The starting design was a 122-residue nanobody directed at a YdhG-like domain-containing protein from Actinomycetes.

Target sequence: MAAKTQPTDVDPAAYCAGLPTARRREEGARLLALFGEATGAEAVIWGPSIVGYGEDPSPTPGGDTWPRVGFSPRKASISLYGLQGVPGAEEVLARLGKHRLGAGCVYVNGLADVDEEVLAALVALAWRHGEG

Starting nanobody: QVQLQESGGGLVQAGGSLRLSCAASGTSVSTNTMGWYRQAPGKEREFVATILSNGFTDYADSVKGRFTISRDNAKNTVYLQMNSLKPEDTAVYYCAVVRRLSPSSYRVKRYWGQGTQVTVSS

Binder positions are numbered sequentially along the chain, not by an antibody scheme. All structures and binding effects described here came from computation, not from measurement.

The binder sat on two patches. Its CDR2 lay along the target helix bearing E117, A120, A121, A124 and R128, with framework residue F47 also against that arginine. Its CDR3 covered the target's helix and loop from L32 to A43, forming salt bridges to E37 and E42, and reached P12 and A13. This design was the first reference, the best so far against which a new design was compared.

## Design 1: L52S + Y106P

L52S + Y106P likely made a far poorer binder than the reference. In CDR2, L52 had covered target A120, A121 and A124, while Y106 in CDR3 had rested against target P12, A13, L32 and A43. The variant could not be placed reliably. Both substitutions removed nonpolar bulk, and proline also restricts the backbone, so either could have been responsible.

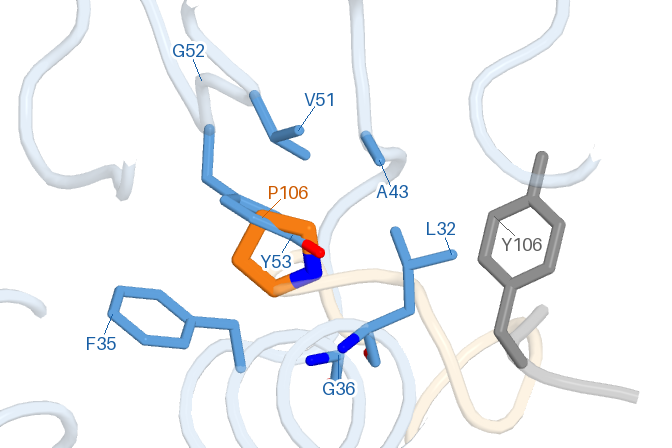
Y106P overlaid on the earlier pose near target L32, G36 and A43, with the old side chain gray, the new one orange and target residues blue. Each close-up shows one of several predicted models, with close polar atoms joined by dashes; the text counts only contacts that most of the models share.

## Design 2: R100D

Introduced into the reference, R100D produced a large predicted loss in binding. R100 in CDR3 had lain against target E37 and formed a salt bridge with it. No dependable pose emerged with aspartate, plausibly because a short acidic side chain replaced that attraction with repulsion.

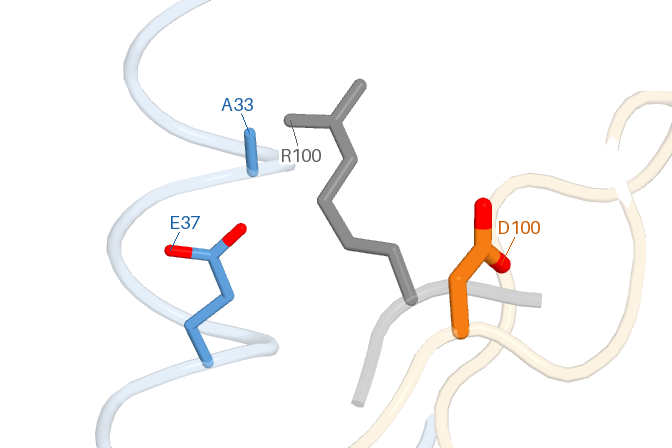
R100D overlaid on the earlier pose, with target A33 and E37.

## Design 3: D58V + R110K

In the D58V + R110K variant, the modelled interaction with the target was strengthened. In CDR2, D58 had formed a salt bridge with target R128; valine instead nestled against A124, L125 and R128, a largely nonpolar surface that includes the arginine's stem. In CDR3, R110 had made a hydrogen bond to the target's T39 backbone and a salt bridge with E131. Lysine kept neither and sat near the like-charged R128.

Elsewhere, binder Y37 gained a hydrogen bond to target R128 and binder F47 reached target E131, while binder Y59 lost its backbone hydrogen bond to R128. Better packing may have outweighed the lost polar contacts, but this comparison could not apportion the credit. Both substitutions were carried forward in the new reference.

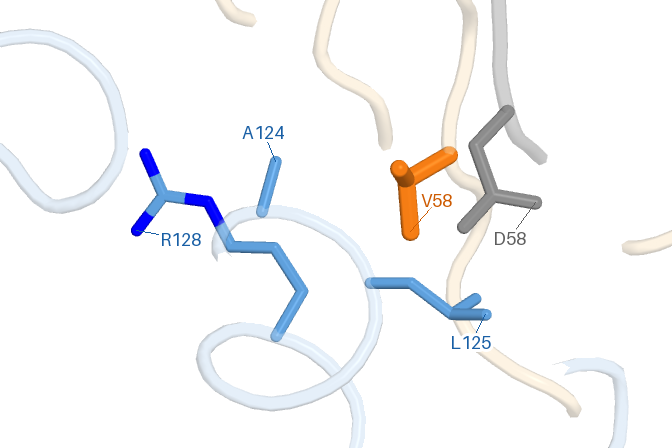
D58V beside target A124, L125 and R128.

## Design 4: V108R

Predicted binding after V108R was far worse than that of the reference. V108 in CDR3 had fitted against target G36 and G40, and the arginine variant had no trustworthy placement. Glycines let a partner approach the backbone closely, so a long, charged side chain probably lacked room, even with target E37 nearby.

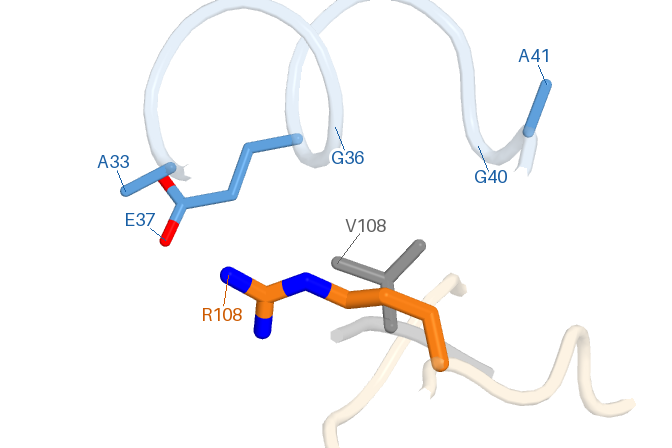
V108R overlaid on the earlier pose, with target G36, E37 and G40.

## Design 5: L52I + V58Q

The computed verdict on L52I + V58Q was strongly detrimental. Binder L52 had contacted target A120 and A124, and binder V58 had contacted A124, L125 and R128. How the variant sat was uncertain. Isoleucine moved the branch point toward the backbone and glutamine brought a polar amide to a nonpolar patch; either might have spoiled the fit of CDR2.

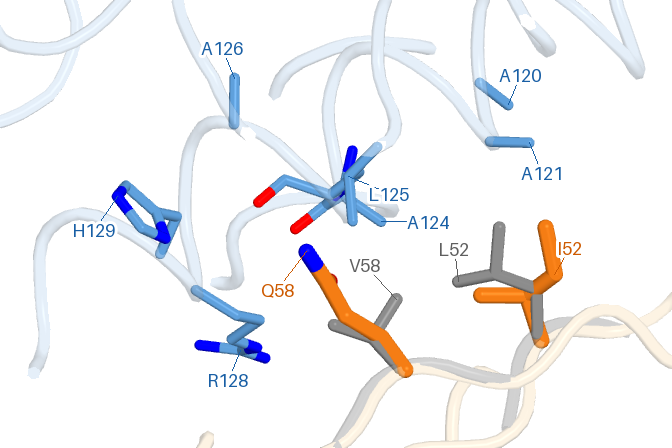
L52I + V58Q overlaid on the earlier pose, along the target helix bearing A120, A124, L125 and R128.

## Design 6: T50I + K110Y

T50I + K110Y was predicted to destabilize the complex severely. T50 in CDR2 had only grazed target R128, and K110 in CDR3 had lain near the same residue. The prediction did not settle on a pose. Two bulkier side chains may have crowded the arginine, though their separate effects could not be read from this pair.

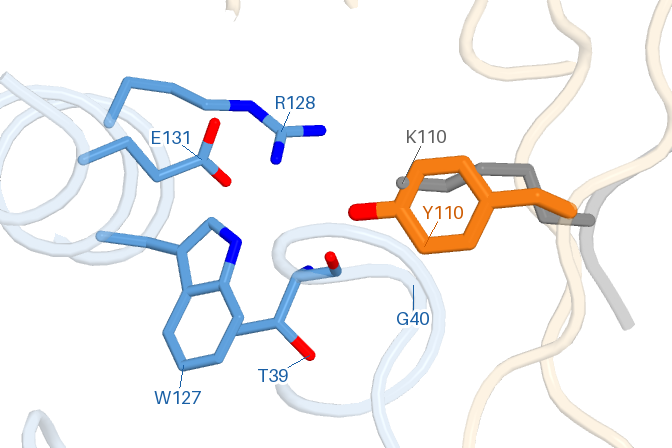
K110Y overlaid on the earlier pose, with target T39, W127, R128 and E131.

## Design 7: F56Y

With F56Y, the nanobody was likely a much poorer binder than the reference. F56 in CDR2 had touched target V92 and A121, whereas tyrosine retained only A121. The hydrogen bond from binder Y37 to target R128 also disappeared. The added hydroxyl was presumably hard to accommodate among nonpolar side chains.

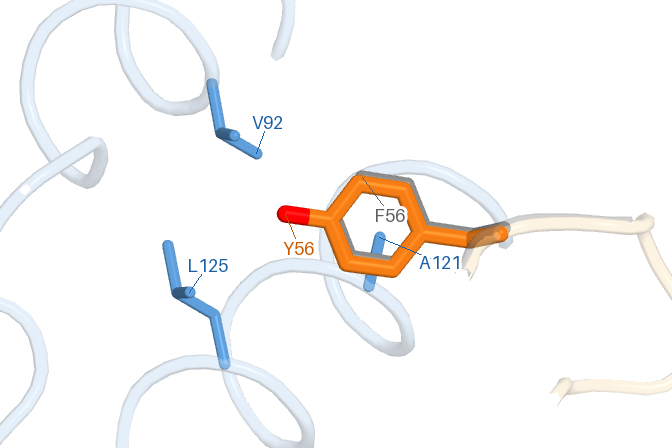
F56Y with target V92, A121 and L125.

## Design 8: K110R

Restoring arginine with K110R produced a large loss in predicted binding. Like lysine, it lay near target R128. It recovered the hydrogen bond to the target's T39 backbone, but not the original salt bridge with E131. These contacts did not explain so large a loss, but the reversal showed that the predictions preferred lysine once binder V58 was present.

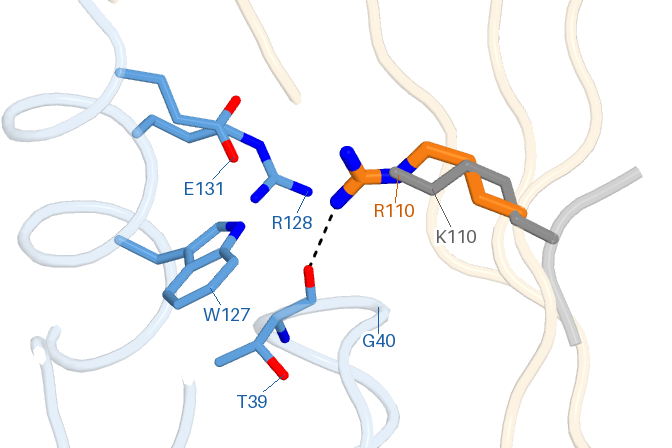
K110R with target T39, R128 and E131.

## Design 9: Y106L

In the Y106L variant, the computed interaction was greatly weakened. Binder Y106 had spanned target P12, A13, L32 and A43, and with leucine no convincing pose was found. Being hydrophobic was evidently not enough; the site probably needed the reach and flat shape of tyrosine.

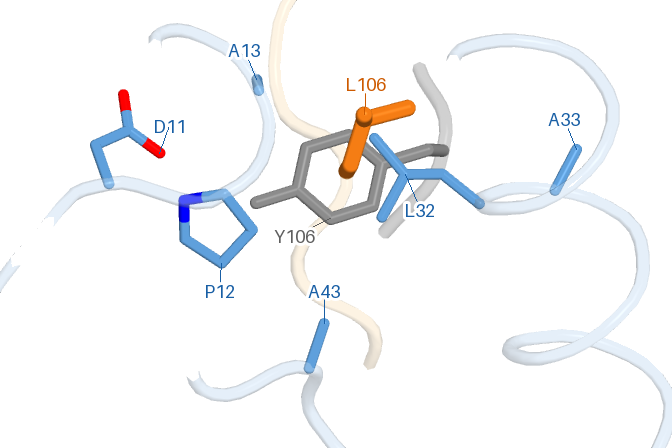
Y106L with target P12, A13, L32 and A43.

## Design 10: T50I

Binding after T50I alone was predicted to be far worse than that of the reference. Binder T50 had made only marginal contact with target R128, yet isoleucine left the complex without a reliable arrangement. Extra bulk or the missing hydroxyl may have been the cause. This substitution could therefore account for the loss in design 6, leaving the effect of K110Y unknown.

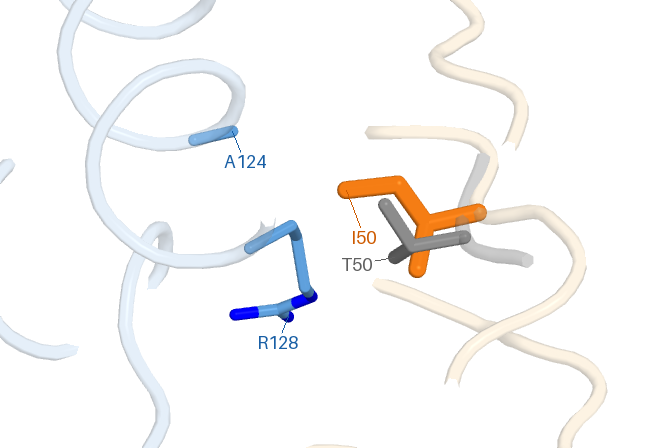
T50I with target A124 and R128.

## Design 11: N54F

The modelled effect of N54F was beneficial. N54 in CDR2 had lain against target E117 and formed a hydrogen bond to its backbone. Phenylalanine gave up that bond, stayed against E117 and extended onto A120. Covering more of the helix with a nonpolar ring was apparently worth more than one polar contact. N54F was kept, and this design became the reference.

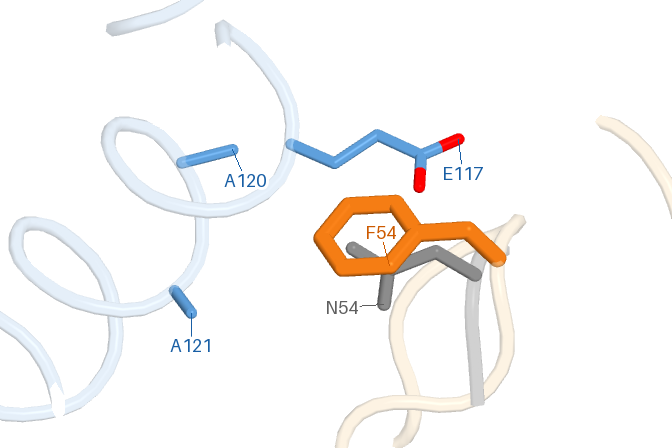
N54F beside target E117, A120 and A121.

## Design 12: F56V

F56V greatly destabilized the predicted complex. In the current reference, binder F56 lay on target A121 and L125, but valine touched only E117. Binder L52 and V58 both lost target A124, and binder F47 lost E131. The spread of these losses suggested that the large ring had helped seat its neighbors on the helix.

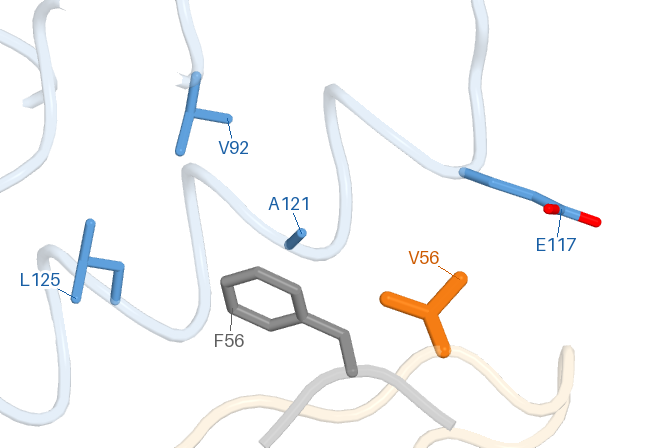
F56V with target V92, E117, A121 and L125.

## Design 13: K110R

K110R, now alongside binder F54, likely gave a poorer binder than the reference. Arginine again added a hydrogen bond to the target's T39 backbone while remaining close to R128. The loss was milder than in design 8, and again the contacts offered no clear reason. An extra hydrogen bond did not guarantee better predicted binding.

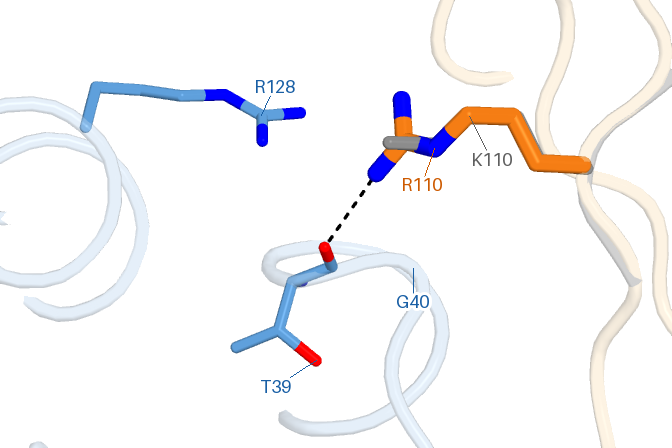
K110R with target T39, G40 and R128.

## Design 14: F56D

Placed in the reference, F56D produced a steep drop in expected binding. The ring of binder F56 had covered target A121 and L125, and the aspartate variant could not be positioned with confidence. Aspartate both removed the ring and brought a charge to a nonpolar patch. Together with tyrosine and valine, it suggested that this position needed a large, wholly nonpolar side chain.

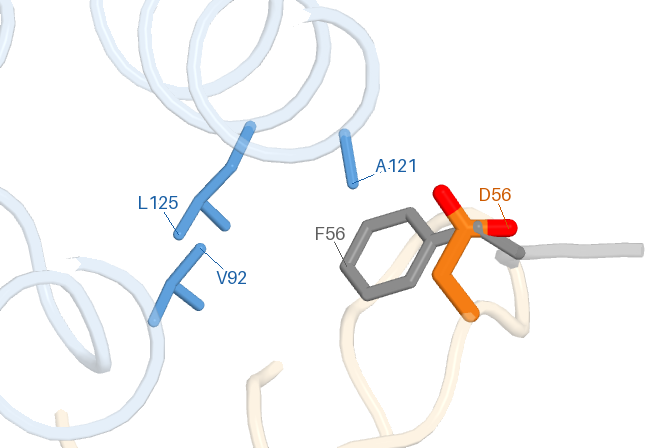
F56D with target V92, A121 and L125.

## Design 15: F54Y + V58D

In the F54Y + V58D variant, the predicted interaction was much weaker. Binder Y54 touched target E117 and A120, just as phenylalanine had. Binder D58 regained its salt bridge and stayed against target R128, but gave up A124 and L125. Binder F47 also lost target E131, and binder K110 was no longer close to R128. The lost packing pointed toward V58D, although a cost from F54Y could not be excluded.

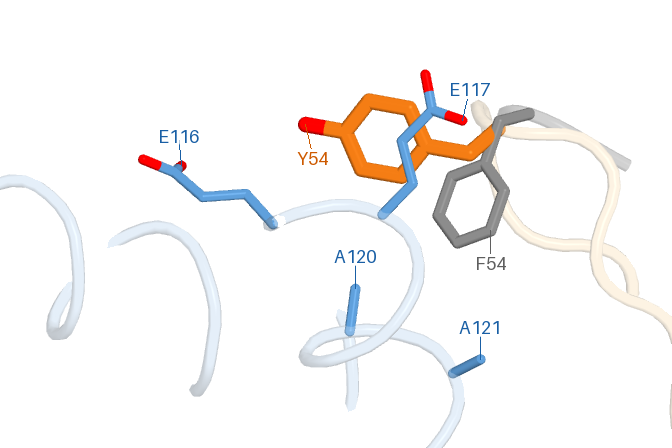
F54Y with target E116, E117, A120 and A121.

## Design 16: Y106F

Computed binding after Y106F was worse than that of the reference. Binder Y106 had contacted target P12, A13, L32 and A43. Phenylalanine kept only L32 and shifted toward A29 and A33. The hydroxyl may have helped position the ring, though no hydrogen bond from it had been identified. The penalty was smaller than for leucine in the earlier reference, consistent with the ring itself mattering.

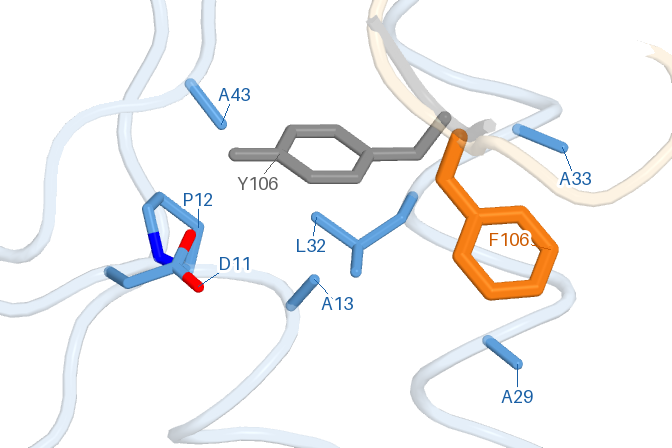
Y106F with target P12, A13, A29, L32, A33 and A43.

## What the predictions favored

The best overall was design 11, carrying N54F + D58V + R110K. It was predicted to bind far better than the starting design, with a confidently modelled interface.

Final nanobody: QVQLQESGGGLVQAGGSLRLSCAASGTSVSTNTMGWYRQAPGKEREFVATILSFGFTVYADSVKGRFTISRDNAKNTVYLQMNSLKPEDTAVYYCAVVRRLSPSSYRVKKYWGQGTQVTVSS

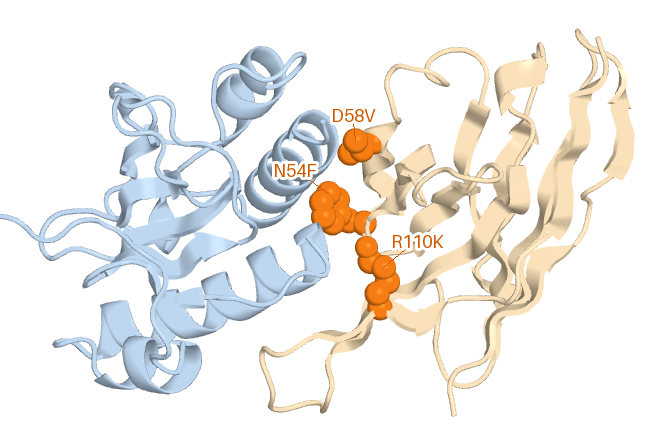
The final complex, with the target pale blue, the binder pale orange and the side chains that differ from the start as orange spheres.

Along the target helix from E117 to R128, the predictions favored a nonpolar CDR2 face made of F54, L52, F56 and V58. The evidence was most direct for phenylalanine at binder positions 54 and 56, since 52 and 58 changed only in pairs. Binder F47 extended this face to target R128 and E131.

On the other patch, they favored a CDR3 with positive R100 against target E37, compact V108 over G36 and G40, and Y106 across P12, A13, L32 and A43. At binder position 110, lysine was preferred to arginine. Binder T33 and V98 at target E37, and binder R107 at E42, also made contacts but were never varied.

The changes to avoid in the binder, by these predictions, were shrinking or adding polarity to F56, reversing the charge at 100, replacing Y106, and putting arginine at 108 or isoleucine at 50. On the target's alanine-rich helix, they favored close nonpolar packing even at the expense of a hydrogen bond or salt bridge.